The target was a nucleotidyltransferase from Campylobacterota.

Target sequence: MINSNEIILKLKELRPIYEKEGMKLIGIFGSFAKNSATENSDIDILYELDTKKFYERNEGFKSFLRIKEIKEELKNIFKRDIDLCAKSGLSNTGEKYILGNTIYV

Starting nanobody sequence: EVQLVESGGGLVQPGGSLTLSCAASGFTIEGNDMAWYRQAPGKKRELVAYITILGSTEYMKSVKGRFTISRDNAKNSVYLQMNSLRAEDTAVYYCAAADLARVREYWGQGTLVTVSS

In silico complex, binder last:
Amino acid sequence: MINSNEIILKLKELRPIYEKEGMKLIGIFGSFAKNSATENSDIDILYELDTKKFYERNEGFKSFLRIKEIKEELKNIFKRDIDLCAKSGLSNTGEKYILGNTIYV
Amino acid sequence: EVQLVESGGGLVQPGGSLTLSCAASGFTIEGNDMAWYRQAPGKKRELVAYITILGSTEYMKSVKGRFTISRDNAKNSVYLQMNSLRAEDTAVYYCAAADLARVREYWGQGTLVTVSS
Repeated sequence: MINSNEIILKLKELRPIYEKEGMKLIGIFGSFAKNSATENSDIDILYELDTKKFYERNEGFKSFLRIKEIKEELKNIFKRDIDLCAKSGLSNTGEKYILGNTIYV
Repeated sequence: EVQLVESGGGLVQPGGSLTLSCAASGFTIEGNDMAWYRQAPGKKRELVAYITILGSTEYMKSVKGRFTISRDNAKNSVYLQMNSLRAEDTAVYYCAAADLARVREYWGQGTLVTVSS
């Protein structure tokens, strides 16, 4: 079973590729970050968009399709379901909790 | 419970106009891209118009210049103004929300637009 260290190393390799598109990979959270993951656990990935840059590159509905495509790319790389969560989509309370329990890329 | 409820569909003559409304509940549209899709009998559902959280819009080629998508975040609603309607615009029109942060879509049940003399 893949571990959190292997996931982080791979995300570091991928970071410049997605950041060029306007997607910043921040880290992992959830069961892999808490060392409680099982064979069926999703990899929970925290990210942030440079919204202007991302929409300029992926106009209109293409931006949503591109994020779905990235999720599938990551699923294929890690051979495991991916849960993408944007930092901007967190509540103030959720942000503090999630960021405090994130293993950063 | 997340809901999108379309209204404003009906029978209209060619060349006429119609305004579709979509009211959202269970979430705020402010943080979502919003869209109108349509599906004619025997055809695949197709994107008609899209409006981002930044207010940028995109239209399918055949409706550009005739249709206008708009959003009113204060009323938690999105609209499609349809002008110069044609028979080929006959379809069920669906409102959709795209939550990029969670990579989720929400769909309404649809409202029928019939363009016929």

All structures and binding effects described here came from predicting and scoring complexes, not from measurement.

The first mutant, T52→S + L54→F, changed the binder's CDR2 loop, where T52 lay against target Y55 and L54 against target T51 and Y55. It was inferior to the start by the score. No reliable pose emerged, so neither the smaller serine nor the bulkier phenylalanine could be singled out, and the start remained the working design.

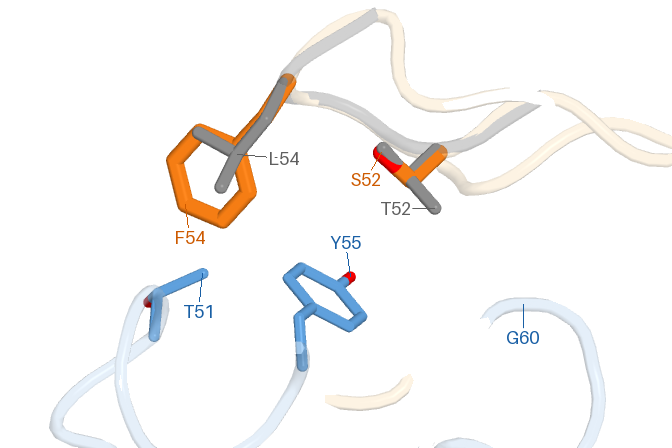
T52→S + L54→F is overlaid on the earlier pose, with old side chains gray, new ones orange, and target T51, Y55 and G60 blue. Here and below, any dashes link polar atoms that lie close in one sampled model; the text counts only contacts that most of the models share.

In CDR3, L100→P + R102→P replaced a leucine that touched target Y55, F64 and I67 and hydrogen-bonded through its backbone to Y47, and an arginine resting on target C85. The pair was predicted to diminish binding, and its placement was uncertain. Proline restricts the backbone and lacks an amide hydrogen, so it may have distorted the loop.

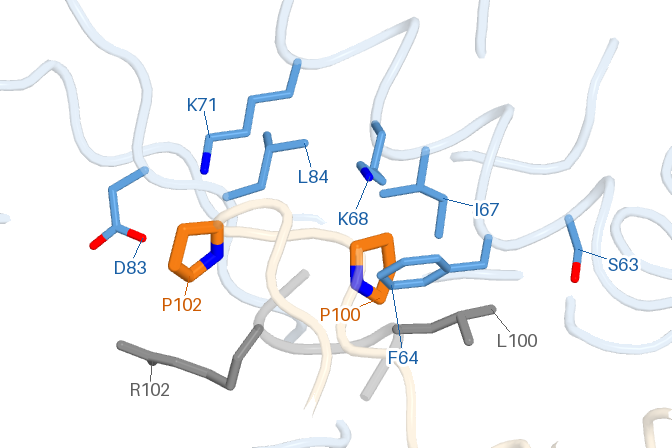
L100→P + R102→P is overlaid on the earlier pose near target F64, I67 and D83.

R102→Y + E105→I altered the same arginine and a CDR3 glutamate that touched target F64 and formed a salt bridge with target K68. This mutant scored as inferior, with no dependable pose. Isoleucine cannot pair with lysine's charge, which may have contributed.

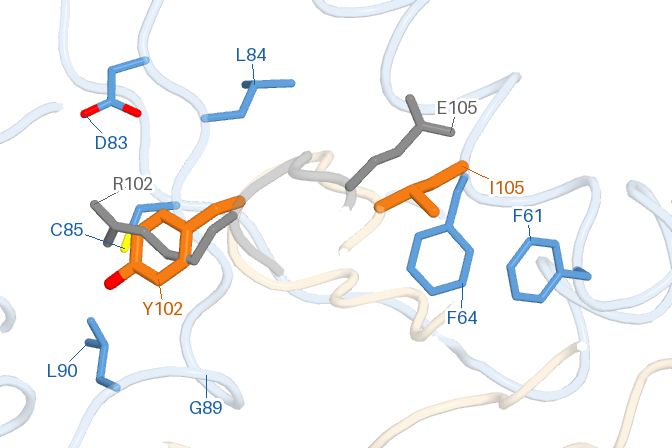
R102→Y + E105→I appears with target F64, D83 and C85.

G31→F + D99→S changed a CDR1 glycine with no steady contact and a CDR3 aspartate that grazed target F64. Predicted to boost binding, it became the working design. F31 lay against target S88 and G89, while S99 remained peripheral. Binder T52 and A101 gained target G60 and G89, respectively, and binder L100 lost target I67. The ring plausibly covered useful surface, though removing the charge could also have helped.

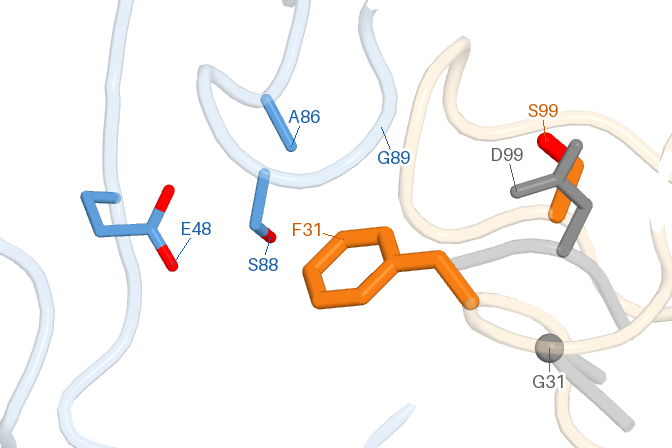
G31→F + D99→S is shown beside target A86, S88 and G89.

T52→F + E105→Y put aromatic rings in place of the threonine on target Y55 and G60 and the glutamate on target F64 and K68. The result was far inferior by the score and could not be placed reliably. Crowding at 52 and loss of the salt bridge were both plausible causes.

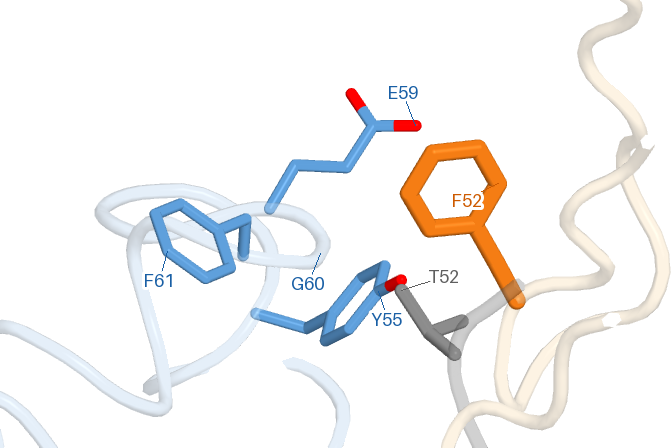
T52→F appears with target Y55, G60 and F61.

Y50→L + R102→G replaced a CDR2 tyrosine lying against target G60 and F61, and the arginine, now salt-bridged to target D83. Predicted binding diminished sharply, with no trustworthy pose. Losing an aromatic face, a charge pair or some loop rigidity could have been responsible.

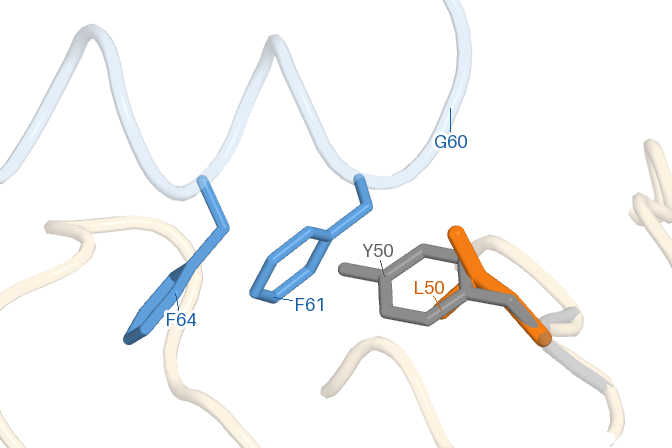
Y50→L is overlaid on the earlier pose beside target G60, F61 and F64.

Y50→H + L54→K changed that tyrosine along with the leucine on target T51 and Y55. The score rated it far inferior, and its position was unresolved. Both new side chains were more polar, perhaps a poor match for the target's aromatic patch.

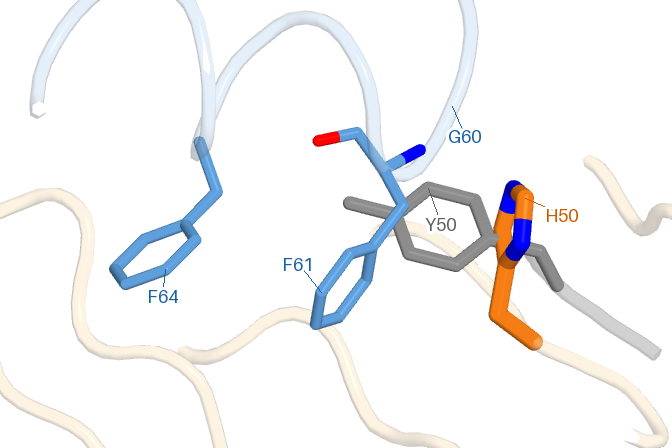
Y50→H is shown with target G60, F61 and F64.

Y50→F + I53→P removed the same tyrosine's hydroxyl and replaced a CDR2 isoleucine touching target T51 and Y55. It was predicted to diminish binding greatly and gave no reliable complex. Proline may have bent CDR2, but a role for the hydroxyl could not be excluded.

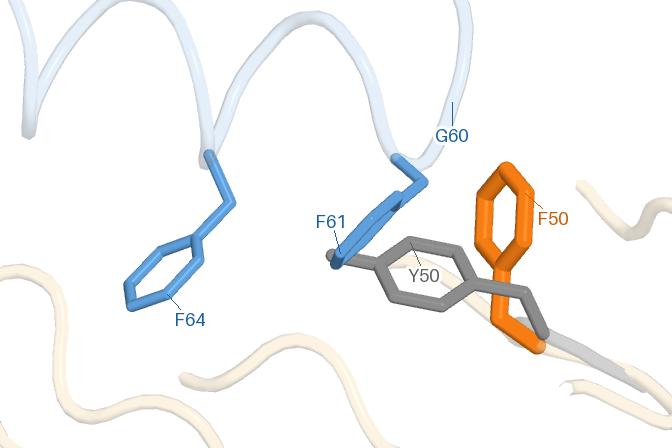
Y50→F is overlaid on the earlier pose near target G60, F61 and F64.

F31→G + A98→D removed the ring on target S88 and G89 and replaced a CDR3 alanine resting on target F64. Far superior by the score, it became the working design, still carrying S99. G31 made no steady contact, and D98 still touched F64. Binder L100 regained target I67, binder V103 traded target K68 for F64, and binder Y50 lost target G60. Binder E58 now leaned on target F61 instead of hydrogen-bonding to its backbone. The interface may have settled differently, but these contacts did not explain so large a gain.

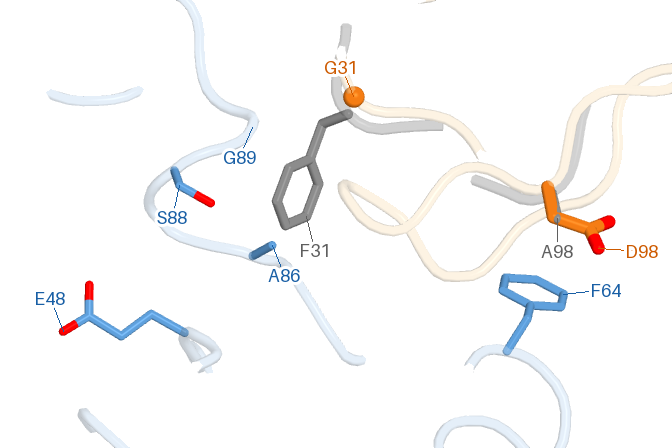
F31→G + A98→D appears with target F64, S88 and G89.

I29→F + G31→F + L54→F changed two CDR1 residues lacking steady contacts and the leucine on target T51 and Y55. The combination was predicted to boost binding, and all three swaps were carried forward. F29 stayed off the target, F31 met target A86, and F54 added target K52 to leucine's contacts. Binder L100 and V103 lost target I67 and F64, respectively. Broader packing by F31 or F54 probably helped, and F54's presence here cast suspicion on T52→S in the first mutant, although the background differed.

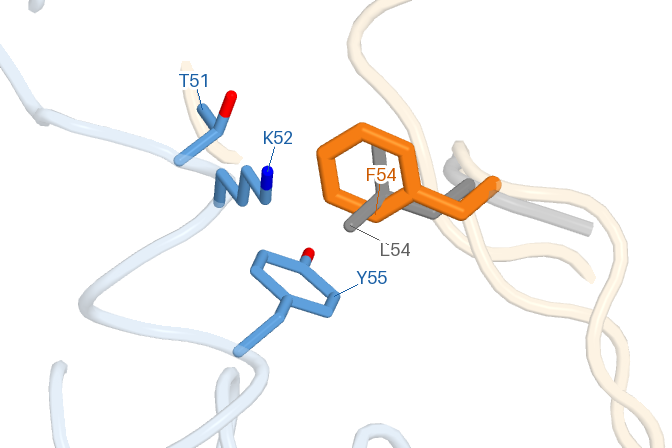
L54→F is shown against target T51, K52 and Y55.

Y50→W + R102→T enlarged the ring on target F61 and replaced the arginine paired with target D83. It scored as far inferior, without a dependable pose. Tryptophan may have been too large, and threonine could not supply the salt bridge.

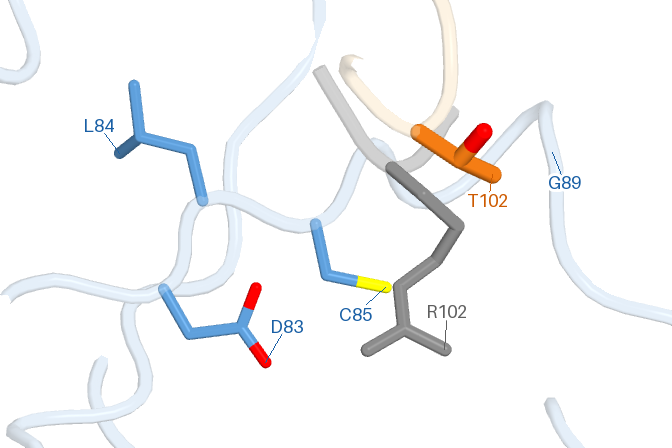
R102→T appears near target D83, L84 and C85.

D98→R + S99→G changed the aspartate resting on target F64 and the serine that brushed it. A steep drop in binding was predicted, and the docking was uncertain. Reversing the charge with a longer side chain, or loosening the backbone with glycine, might have unsettled CDR3.

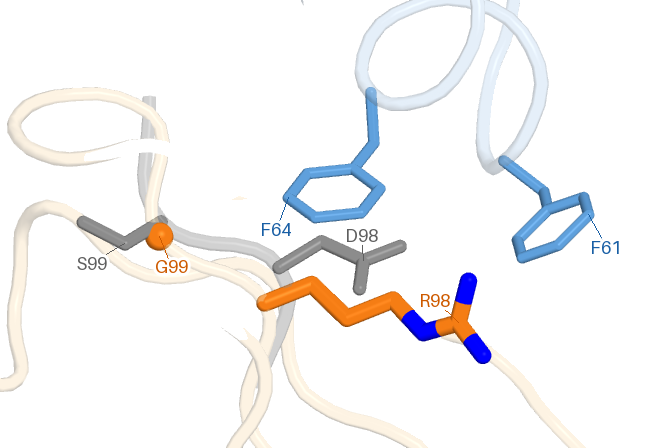
D98→R + S99→G is shown with target F61 and F64.

D33→T + D98→T + R104→F replaced a CDR1 aspartate that touched and hydrogen-bonded to target Y55, the aspartate on target F64, and a CDR3 arginine that only skimmed that ring. The mutant was far inferior by the score and had no convincing pose. Losing the carboxylate that bonded to Y55 was one possible cause among several.

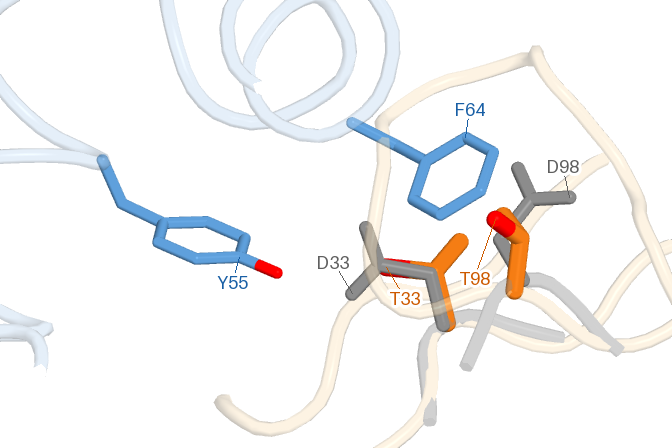
D33→T + D98→T is overlaid on the earlier pose beside target Y55 and F64.

E30→R + F54→L + D98→L changed a CDR1 glutamate without steady contacts, the ring on target T51, K52 and Y55, and the aspartate on target F64. These swaps were predicted to diminish binding. R30 found no steady partner, L54 kept only target Y55, and L98 touched target F61 as well as F64, while binder V103 lost target Y47. Reduced packing at 54 and 103 may have outweighed the added contact at 98.

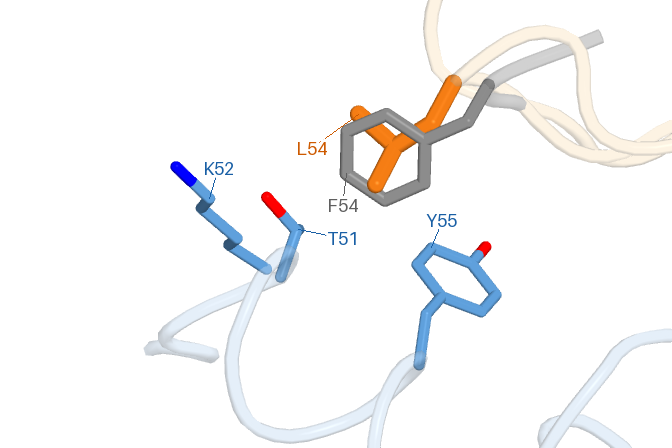
F54→L appears beside target T51, K52 and Y55.

T52→L + V103→D altered the threonine touching target Y55, G60 and F61 and a CDR3 valine nestled among target Y47, I67, K68 and L84. Predicted binding was greatly diminished, with no reliable placement. Burying a charge among those largely nonpolar surfaces was probably costly, though leucine may also have fitted poorly.

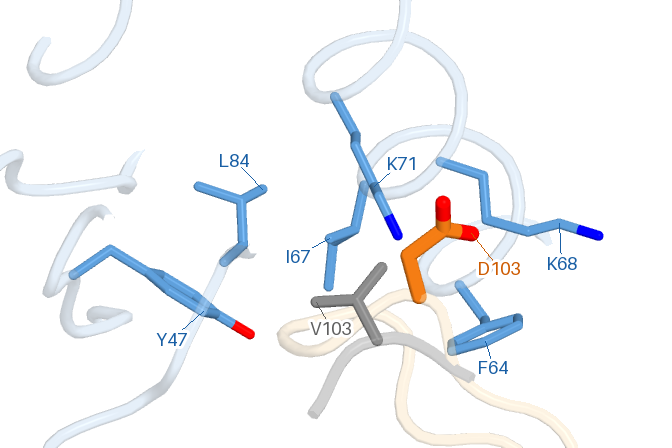
V103→D is overlaid on the earlier pose among target Y47, I67, K68 and L84.

T52→N + S99→N changed that threonine again, together with the serine at the edge of target F64. By the score it was far inferior. N52 kept target Y55 but lost G60 and F61, N99 stayed marginal, and binder V103 gained target F64. Threonine's compact, branched shape may have suited the target's G60–F61 loop better than an amide did.

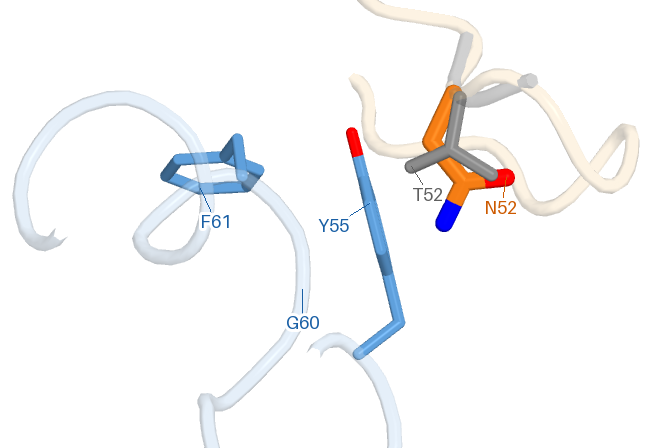
T52→N is shown with target Y55, G60 and F61.

T28→Y + F54→Y + A101→L changed a CDR1 threonine grazing target G89, the ring on target T51, K52 and Y55, and a CDR3 alanine that touched target G89 and shared a backbone hydrogen bond with target A86. The set was predicted to diminish binding greatly. Y28 and L101 kept the earlier contacts, while Y54 lay against target T51 and Y55 and hydrogen-bonded to T51 and the backbone of K52. The contacts did not explain the loss, a reminder that added hydrogen bonds need not improve a design.

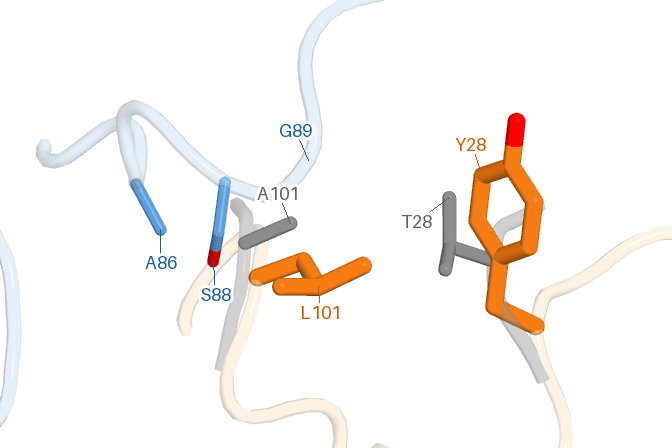
T28→Y + A101→L appears near target A86, S88 and G89.

F54→Q + E58→Y + D98→I replaced the same ring, the CDR2 glutamate on target F61 and the aspartate on target F64. It proved far inferior by the score, and its pose was uncertain. Glutamine lacked the broad nonpolar face that had met target Y55, but either of the other swaps could have mattered too.

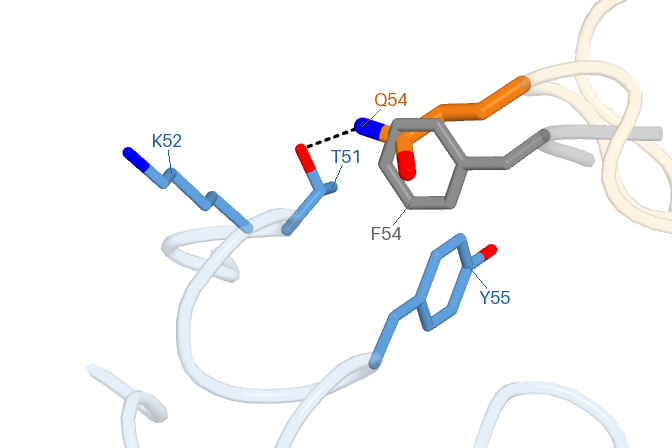
F54→Q is shown beside target T51, K52 and Y55.

E58→L + A101→K changed the glutamate on target F61 and the alanine beside target A86 and G89. Binding was predicted to diminish sharply, and no dependable complex formed in the model. A long, charged lysine may have been hard to accommodate where the two backbones met.

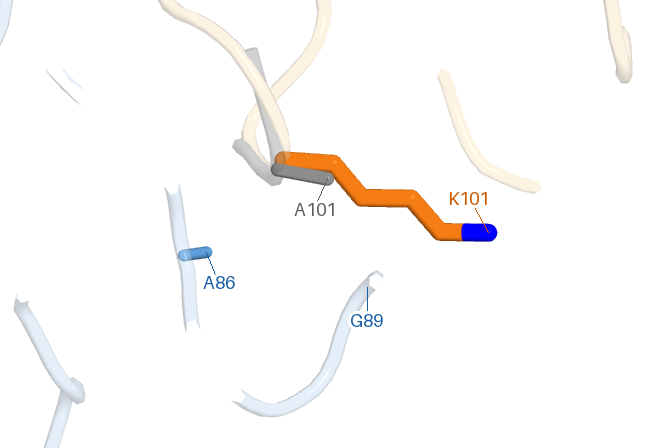
A101→K appears with target A86 and G89.

The best design overall carried I29→F + G31→F + L54→F + A98→D + D99→S. It was far superior to the start by the score, and its interface was predicted with confidence.

Final sequence: EVQLVESGGGLVQPGGSLTLSCAASGFTFEFNDMAWYRQAPGKKRELVAYITIFGSTEYMKSVKGRFTISRDNAKNSVYLQMNSLRAEDTAVYYCAADSLARVREYWGQGTLVTVSS

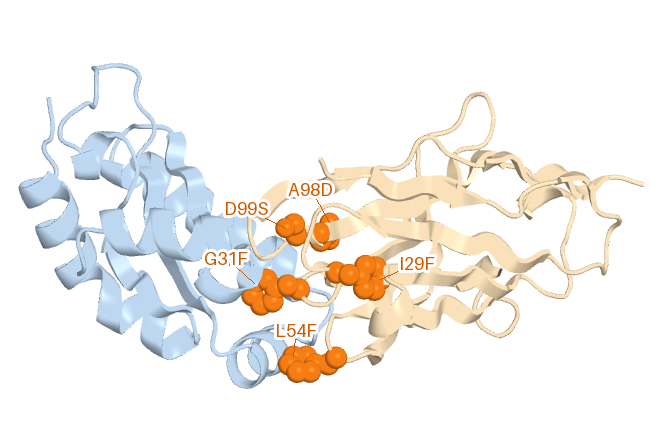
The whole final complex is shown with the target pale blue, the binder pale orange, and side chains that differ from the start as orange spheres.

The predictions favored a binder that covered the target's aromatic Y55, F61 and F64 while keeping specific polar links. Around target Y55 and F61, that meant a hydrogen-bonding D33, aromatic Y50 and F54, compact T52 and nonpolar I53, with E58 alongside. In CDR3, binder L100 and small A101 made backbone hydrogen bonds to target Y47 and A86, nonpolar V103 sat by target I67 and L84, and binder R102 and E105 paired with target D83 and K68. Binder D98 and S99 accompanied gains for unclear reasons, while a ring at 31 appeared optional.

The predictions disfavored mutants with proline in the contact loops, charge at binder 101 or 103, more polar residues at 54, loss of either salt-bridging side chain, or replacement of Y50, T52 or D98. Because every mutant combined swaps, these preferences for individual positions remained inferences.